A nanobody against a helical site on a phage-associated transcriptional activator

A helical surface that mixes acidic, basic and nonpolar side chains poses a problem of matching: a partner must cover the greasy patches while offering each nearby charge either a counter-charge or water. The surface here belongs to a phage-associated transcriptional activator from Companilactobacillus, and the binder is a nanobody. All structures and binding effects come from computation rather than experiment.

Target sequence, possibly a single domain: MGVASIELSKRKLGYLEELYSDYTDIDHLIAIRRDEIDHPWREKDTNTGGGRSSHVSRPQEEIVIKRENDIRLQWLLKLQKAGDKAVEQFTDEQQRMYELKYLSNDYYDWDIVGDIMGYSRATIYRKRYKFLELLGKQIGYC

Starting nanobody: QVQLVESGGGLVQVGGSLRLSCVVSGSTFENKLVGWYRQAPGKRREMVADIRTESDIDYAGSVKGRFTISRDNAKKTSYLQMNNVKPEDTGVYYCRLINGLIYWGQGTQVTVSS

Backbone model:
């Protein structure tokens, strides 16, 4: 009896590509979410005067608790760790694939990545599957 | 260019202390996994300690309780405080940073003499 097969669907593969893309932008995504959590108050009553409540100050302990409980921020932090673990496991080939696909500013599709690396279409898409699987394993998809 | 520069290595007596520093330039640093690895002659490079935040630290079992990793985000620097050193702590100590890719320093030699 072989190992249980956990195959990634096309939909999951597409999502894993989006996750790698998010991983390359992870600093920005985390910073945005932290700012949204830290500054939920909005200065909207600005122009005419009249009595208004000022901002509610937030003790540092409350901010830490809100960040720790924020589902989106905690997911982004988990994605950062999962991406780091995937990067740790890259072969030289997978690192080159990652650099071409996600770190270049050329927005290559996989066919072009294959052409650059000297692979047929069938071969680069098979290698794409293995590359995406590395991240999939870190987040529990396979 | 991302650069990691280690310093603070040298000769130390058994039971003594030594502090290593790793200065990172050319990269964001805050919230990035930075750590220390070591390699003794004839052995594989092994993890010693990793830190992402002050509440997210991991140590190899062989150094737990003796070594302390810390970071200073303003200086983009990681520190490894080595206390109660043993002969088996001898080796080249490498700083490692993960920021989308893995970056290594050139290493600093630590030699524990009896």
């Amino acid at each position: 009896m072989g190992v249980a097969s956990i195959e990634l669907s096309k939909r999951k593969l597409g999502y894993l590509e989006e996750l790698y893309s998010d991983y390359t932008d992870i600093d920005h995504l985390i910073a945005i979410r932290r700012d949204e959590i830290d500054h939920p108050w909005r200065e909207k009553d600005t122009n005419t005067g009249g009595g208004r409540s000022s901002h509610v100050s937030r003790p540092q302990e409350e901010i830490v608790i809100k960040r720790e409980n924020d589902i989106r921020l905690q997911w982004l932090l988990k994605l950062q760790k999962a991406g780091d673990k995937a990067v740790e496991q890259f072969t030289d080939e997978q690192q080159r694939m990652y650099e071409l696909k996600y770190l270049s500013n050329d927005y290559y599709d996989w066919d072009i990545v294959g052409d650059i690396m000297g692979y047929s279409r069938a071969t680069i898409y098979r290698k794409r599957y293995k590359f995406l699987e590395l991240l999939g394993k870190q987040i529990g998809y396979c | 260019q991302v650069q990691l520069v280690e310093s603070g290595g040298g000769l130390v007596q058994v039971g003594g202390s030594l502090r290593l520093s790793c200065v990172v330039s050319g990269s964001t640093f805050e919230n990035k996994l930075v750590g220390w690895y070591r390699q003794a002659p004839g052995k594989r490079r092994e993890m010693v300690a990793d830190i992402r935040t002050e509440s997210d630290i991991d140590y190899a079992g062989s150094v737990k309780g003796r070594f302390t990793i810390s970071r200073d985000n303003a200086k983009k620097t990681s520190y490894l405080q080595m206390n109660n050193v043993k002969p088996e702590d001898t080796g080249v100590y490498y700083c490692r940073l993960i920021n989308g890719l893995i970056y290594w320093g050139q290493g600093t030699q630590v030699t524990v003499s009896s």

Numbering is sequential along each chain, without an antibody scheme. Every mutation is in the binder, and each mutant is compared with the parent sequence, the best design up to that point.

The first mutant combines R52K and L101F. In CDR2, R52 hydrogen-bonds to target Q80, lies against K81 and pairs with D84; in CDR3, L101 rests on target Q95, Y98 and L103. Bearing these substitutions, the binder is predicted to bind far less strongly. No reliable pose emerges, so neither mutation can be singled out.

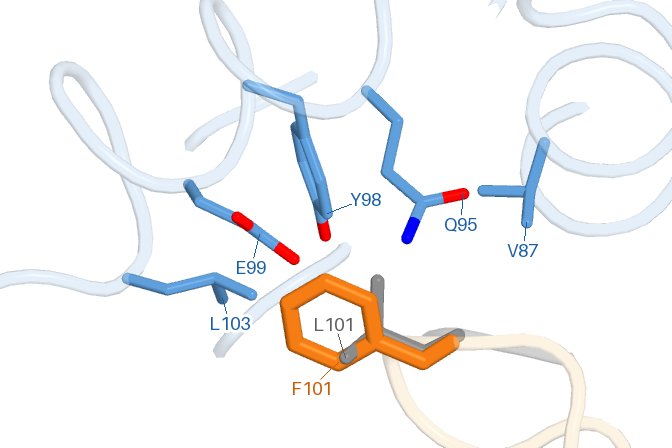
L101F overlaid on the parent's pose near target Q95, Y98 and L103, with the old side chain gray, the new one orange and target residues blue. Throughout, dashed lines are the polar contacts of just the one model drawn; the discussion ignores those that don't recur across predictions.

R96K alters the residue that forms a salt bridge with target E88, and L101G strips away the same leucine. This variant's predicted grip is far looser than before. Its placement is uncertain, but since lysine keeps the charge, the lost nonpolar surface is the likelier cause.

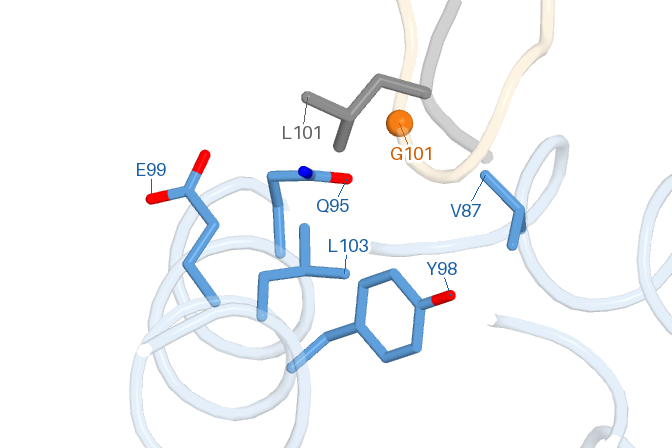
L101G beside target Q95, Y98 and L103.

T28V, R52S and G100S come together. T28 hydrogen-bonds to target D27, R52 pairs with target D84, and G100 only grazes target Y23, V87 and Y98. Against the parent sequence, the trio is predicted to leave a much poorer binder. No dependable complex is found, though removing both a hydroxyl and a positive charge from beside target acids is plausibly costly.

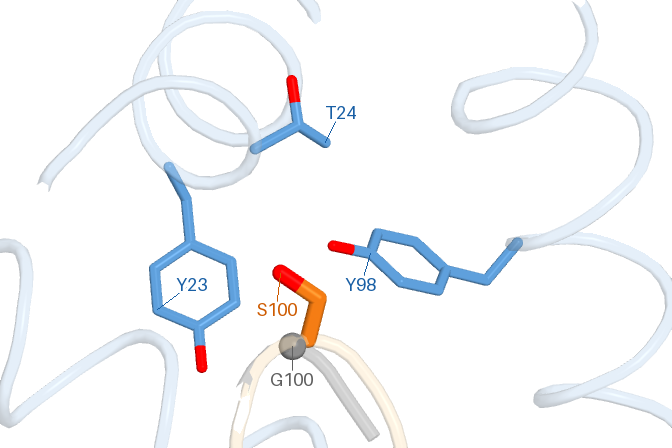
G100S beside target Y23, T24 and Y98.

R52H and R96I replace the arginines facing target D84 and E88, while I102M replaces a side chain seated on target V87 and E88. In terms of binding, the mutant is presumably far inferior to the parent sequence. It has no trustworthy pose, but isoleucine and a mostly neutral histidine would be poor partners for carboxylates.

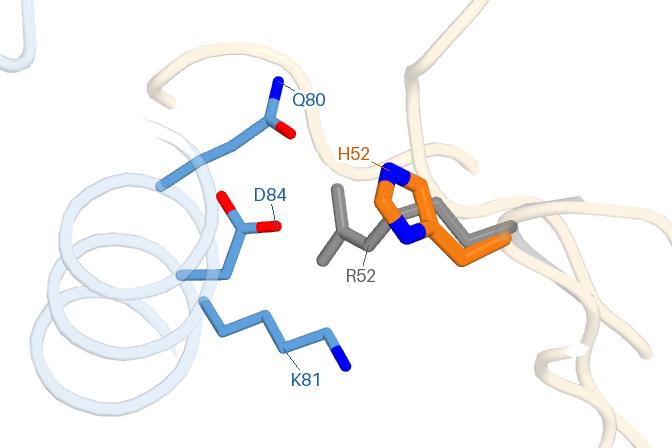
R52H overlaid on the parent's pose near target Q80, K81 and D84.

L101I and I102V reshape the aliphatic pair covering target V87, E88, Q95, Y98 and L103. With these substitutions, the binder is expected to bind less strongly. V102 keeps its predecessor's partners, but I101 retains only target Y98, suggesting that branching close to the backbone fits this patch less well.

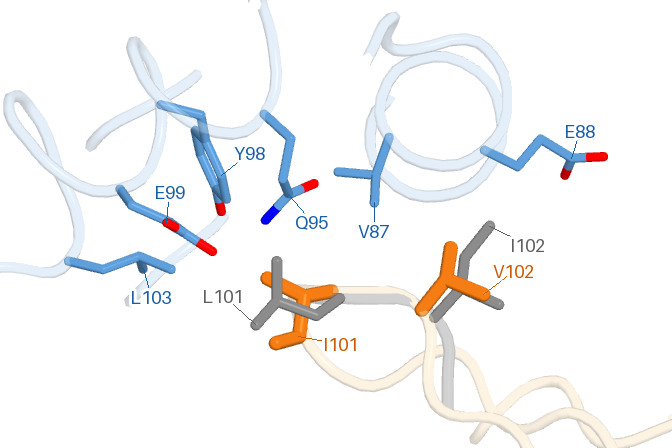
L101I and I102V among target V87, E88, Q95, Y98 and L103.

N31Y, L33F and G100A enlarge residues that merely brush the target: N31 at R34 and Q80, L33 at D84, and G100 at Y23, V87 and Y98. The modelled grip is tighter than before, and this mutant becomes the parent sequence. Y31 meets target L77, F33 covers target K81, D84 and K85, and the A100 backbone hydrogen-bonds to target Y23 and Y98. Binder E30 also pairs with target R34. Together these gains apparently outweigh the loss of R52's bonds to target Q80 and D84 and of L101's contact with target Q95.

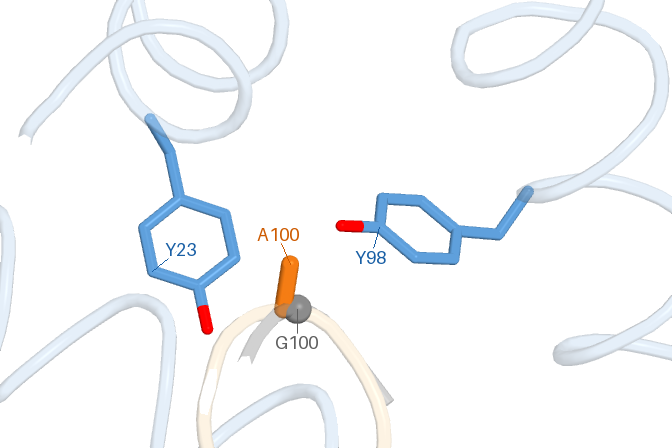
G100A beside target Y23 and Y98.

Y31N gives up the tyrosine on target L77, and A100R lengthens the residue whose backbone binds target Y23 and Y98. Against the parent sequence, the pair is predicted to make a better binder, and both are carried forward. N31 makes only glancing contacts and the E30 salt bridge disappears. R100, however, keeps the backbone bonds, lies along target Y23 and T24, and hydrogen-bonds to the T24 backbone. Arginine's nonpolar stem and polar tip probably both contribute.

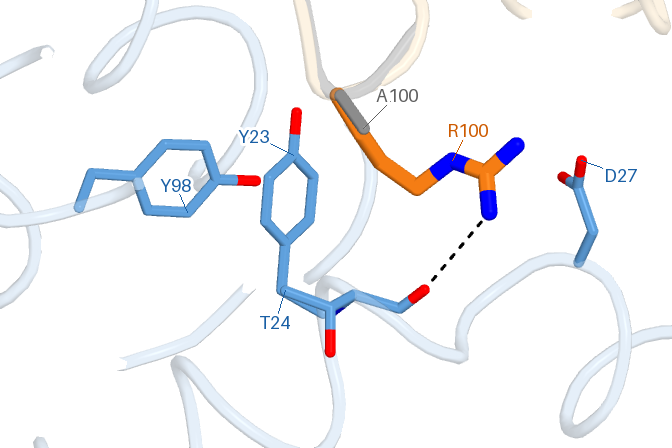
A100R beside target Y23, T24, D27 and Y98.

F33P removes the ring from target K81, D84 and K85, and R100G removes the arginine from target Y23 and T24. For binding, the mutant is presumably inferior to the parent sequence. P33 reaches only target D84, and G100 is scarcely in contact. R52 regains its salt bridge, which apparently does not make up for the lost surface.

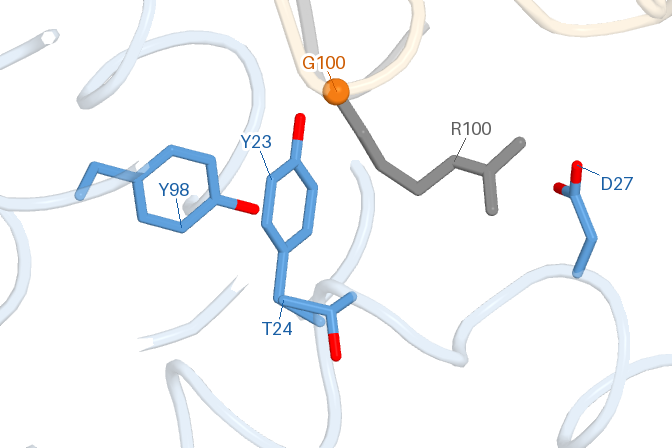
R100G beside target Y23, T24, D27 and Y98.

F33L exchanges the same ring for the original leucine, and T53D changes a residue with no lasting target contact. Bearing both, the binder is predicted to bind more strongly, and it becomes the parent sequence. L33 only skims target D84 and E88, and D53 has no steady partner. R52 pairs with target D84 again and no longer crowds the like charge of K81, perhaps because leucine leaves it room. L101 regains target Q95, while R100 gains target L103 but loses its backbone bonds. The contacts reveal no role for D53.

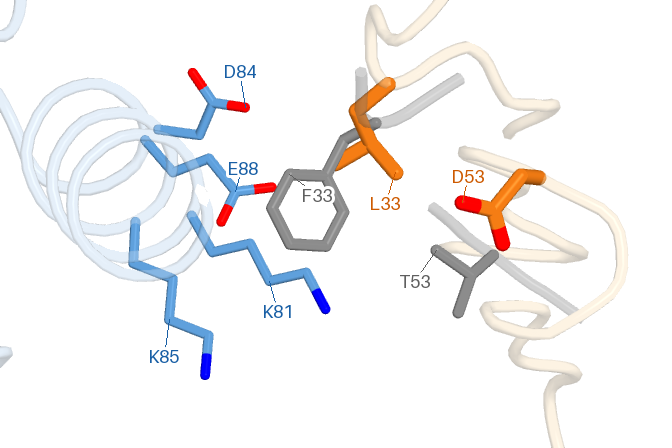
F33L and T53D with target K81, D84, K85 and E88.

The next mutant carries R96K, R100I and L101Y. R96 pairs with target E88, R100 spans target Y23, T24 and L103, and L101 now rests on target Q95, E99 and L103. The computed grip is about as tight as before, so the parent sequence stays. K96 preserves the salt bridge, I100 covers target Y23 and T24 and bonds through its backbone to Y98, and Y101 contacts target L103 and hydrogen-bonds to E99. Binder D50 also escapes a repulsion from target E88. Each replacement seems to do enough of the old job, although gains and losses may cancel.

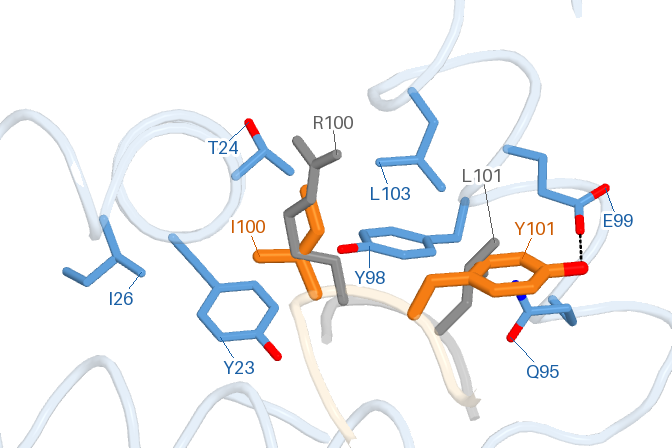
R100I and L101Y with target Y23, T24, Q95, Y98, E99 and L103.

R96H and R100Y replace the arginines on target E88 and on target Y23, T24 and L103. Against the parent sequence, they are predicted to leave a much poorer binder. Y100 makes extensive contacts, reaching target I26 and hydrogen-bonding to D27, but T28 loses its own bond to that acid. H96 offers target E88 only a hydrogen bond. The missing ion pair and the disturbed T28 may outweigh the new contacts.

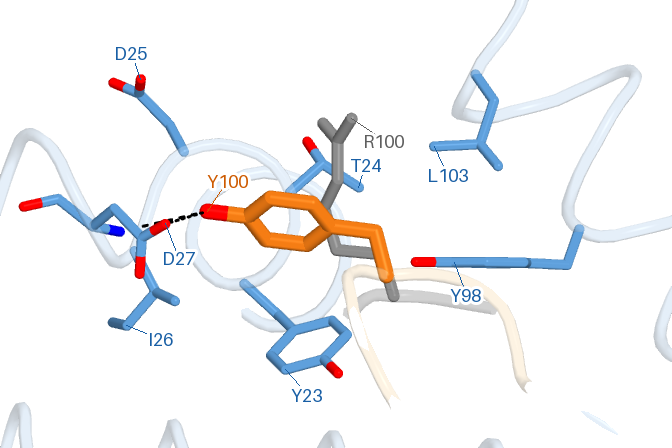
R100Y beside target Y23, T24, I26 and D27.

E30D, L33P and R100F change, respectively, a residue without a steady contact, one skimming target D84 and E88, and the arginine along target Y23 and T24. In binding terms, the mutant is presumably inferior to the parent sequence. D30 stays unengaged, P33 meets target D84, and F100 extends to target I26 and D27. T28 again loses its hydrogen bond, hinting that a ring at binder position 100 competes for space around target D27.

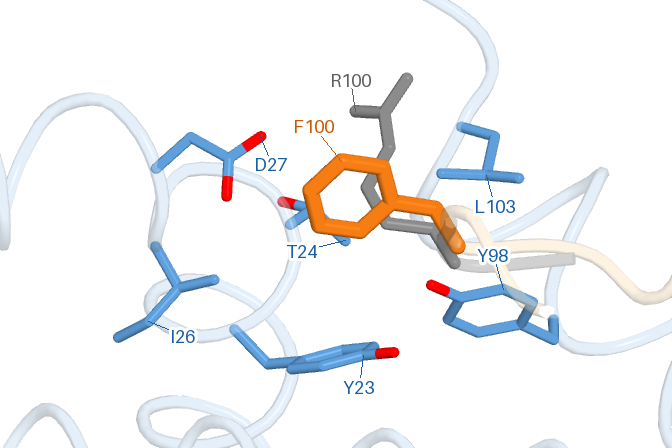
R100F beside target Y23, T24, I26 and D27.

K32H replaces the lysine paired with target D27, and R100G takes the side chain off target Y23, T24 and L103. With these substitutions, the binder is expected to bind far less strongly. No convincing pose results, possibly because neighboring holds on the target are given up at once.

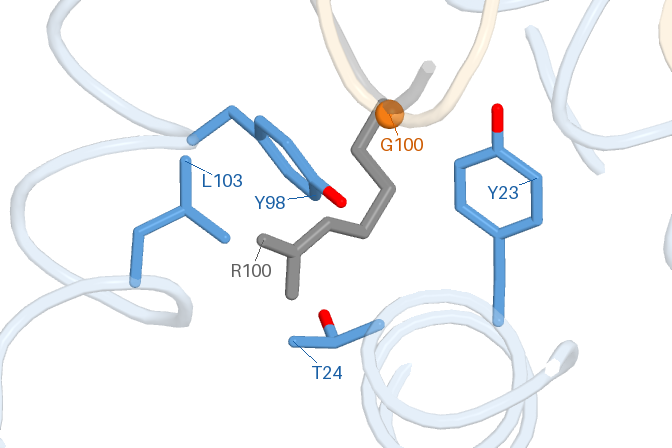
R100G beside target Y23, T24, Y98 and L103.

L101I and I102N alter the leucine on target Q95, E99 and L103 and the isoleucine on target V87 and E88. The predicted grip is far looser than before. I101 trades target L103 for Y98, and N102 hydrogen-bonds to target Q95 and the V87 backbone, while R100 loses its bond to target T24. An amide pays to shed water, so its hydrogen bonds probably compensate poorly for nonpolar contact.

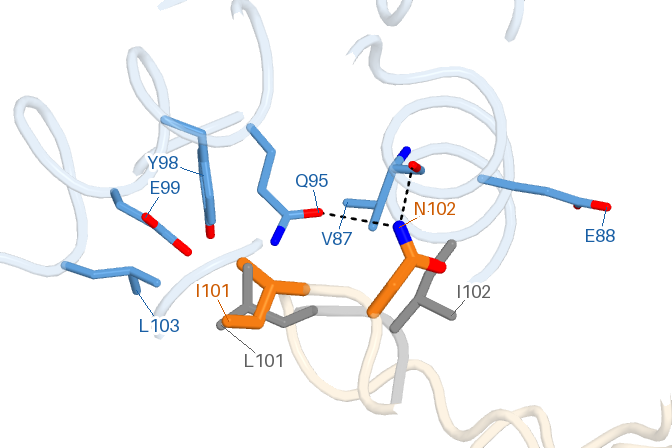
L101I and I102N among target V87, E88, Q95, Y98, E99 and L103.

R52L and R100V replace the arginines on target K81 and D84 and on target Y23, T24 and L103. Against the parent sequence, the pair is predicted to give a much poorer binder. L52 hardly reaches target K81, while V100 rests only on target T24, with a backbone bond to Y98. Binder I98 and L101 also lose contact with target E88 and Q95, respectively. The shorter, uncharged side chains seem to loosen the interface broadly.

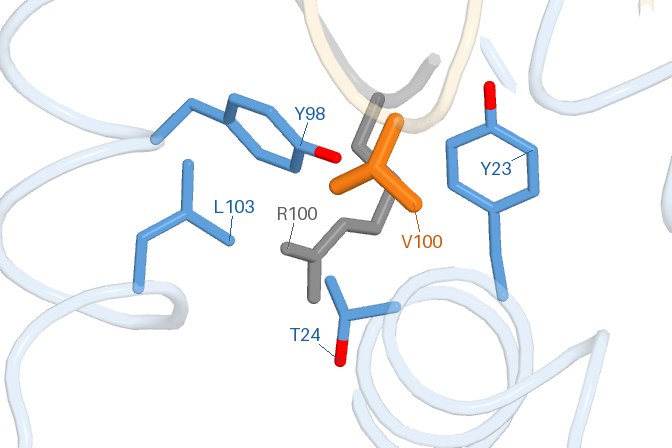
R100V beside target Y23, T24, Y98 and L103.

T28I removes the hydroxyl bonded to target D27, N31R enlarges a residue grazing target R34 and Q80, and R100D reverses the charge beside target Y23 and T24. As a binder, the mutant is presumably far inferior to the parent sequence. No pose is secure, but placing R31 near target R34 and D100 near target D27 could create repulsion.

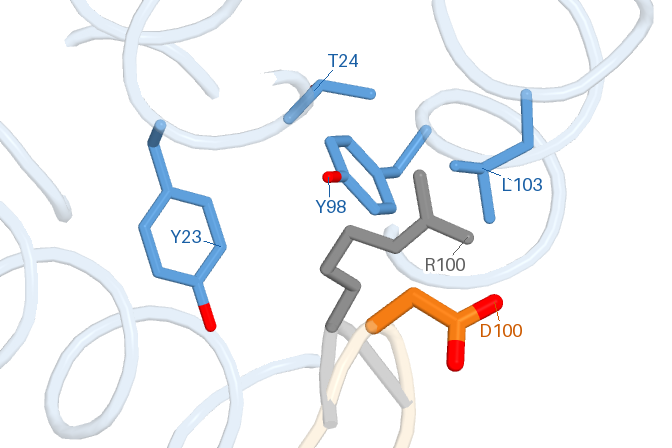
R100D overlaid on the parent's pose near target Y23, T24, Y98 and L103.

N99R changes a residue with no steady target contact, and R100G removes the arginine from target Y23, T24 and L103. Bearing both, the binder is predicted to bind far less strongly. The complex cannot be modelled reliably, but an arginine one position earlier apparently does not stand in for R100.

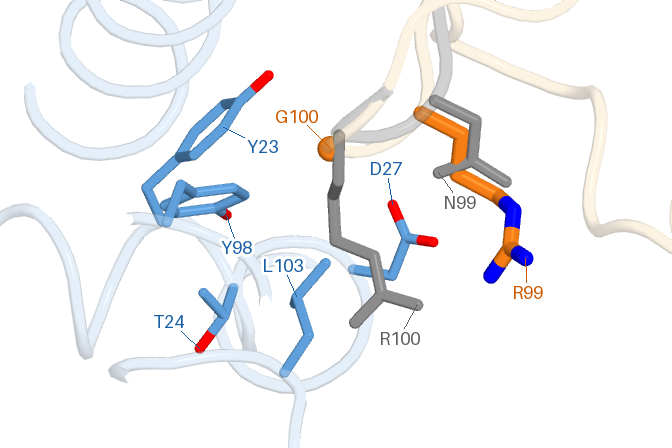
N99R and R100G with target Y23, T24, D27, Y98 and L103.

The best design overall comes from the F33L, T53D mutant and differs from the start only by T53D and G100R. It has a confidently modelled interface and is predicted to bind far better than the starting nanobody.

Final sequence: QVQLVESGGGLVQVGGSLRLSCVVSGSTFENKLVGWYRQAPGKRREMVADIRDESDIDYAGSVKGRFTISRDNAKKTSYLQMNNVKPEDTGVYYCRLINRLIYWGQGTQVTVSS

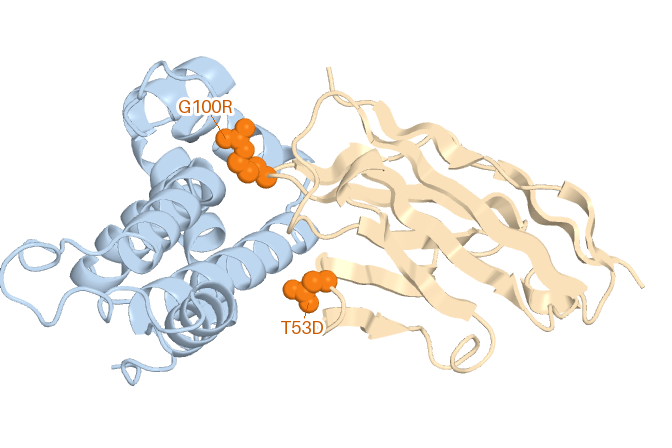
The whole final complex, with the target pale blue, the binder pale orange and the side chains that differ from the start as orange spheres.

The predictions favor positive charges facing the target's acids: binder K32 at D27, R52 at D84, and R96, or possibly lysine, at E88. Binder T28 adds a hydrogen bond to target D27, and binder D56 pairs with target K81. They also favor nonpolar CDR3 side chains, with I98 on target D84 and E88, L101 on target Q95, E99 and L103, and I102 on target V87 and E88. Tyrosine at 101 is tolerated in one combination. At binder position 100 they favor arginine, which lies along target Y23 and T24 and bonds to the T24 backbone, with isoleucine a possible alternative.

Because the mutations come in groups, the cautions are inferences. The predictions disfavor neutralizing binder positions 32, 52 or 96, putting glycine or isoleucine at 101 or asparagine at 102, and using proline at 33. At 100, they disfavor returning to glycine, or introducing valine, an acid, or a ring that disturbs T28's hold on target D27.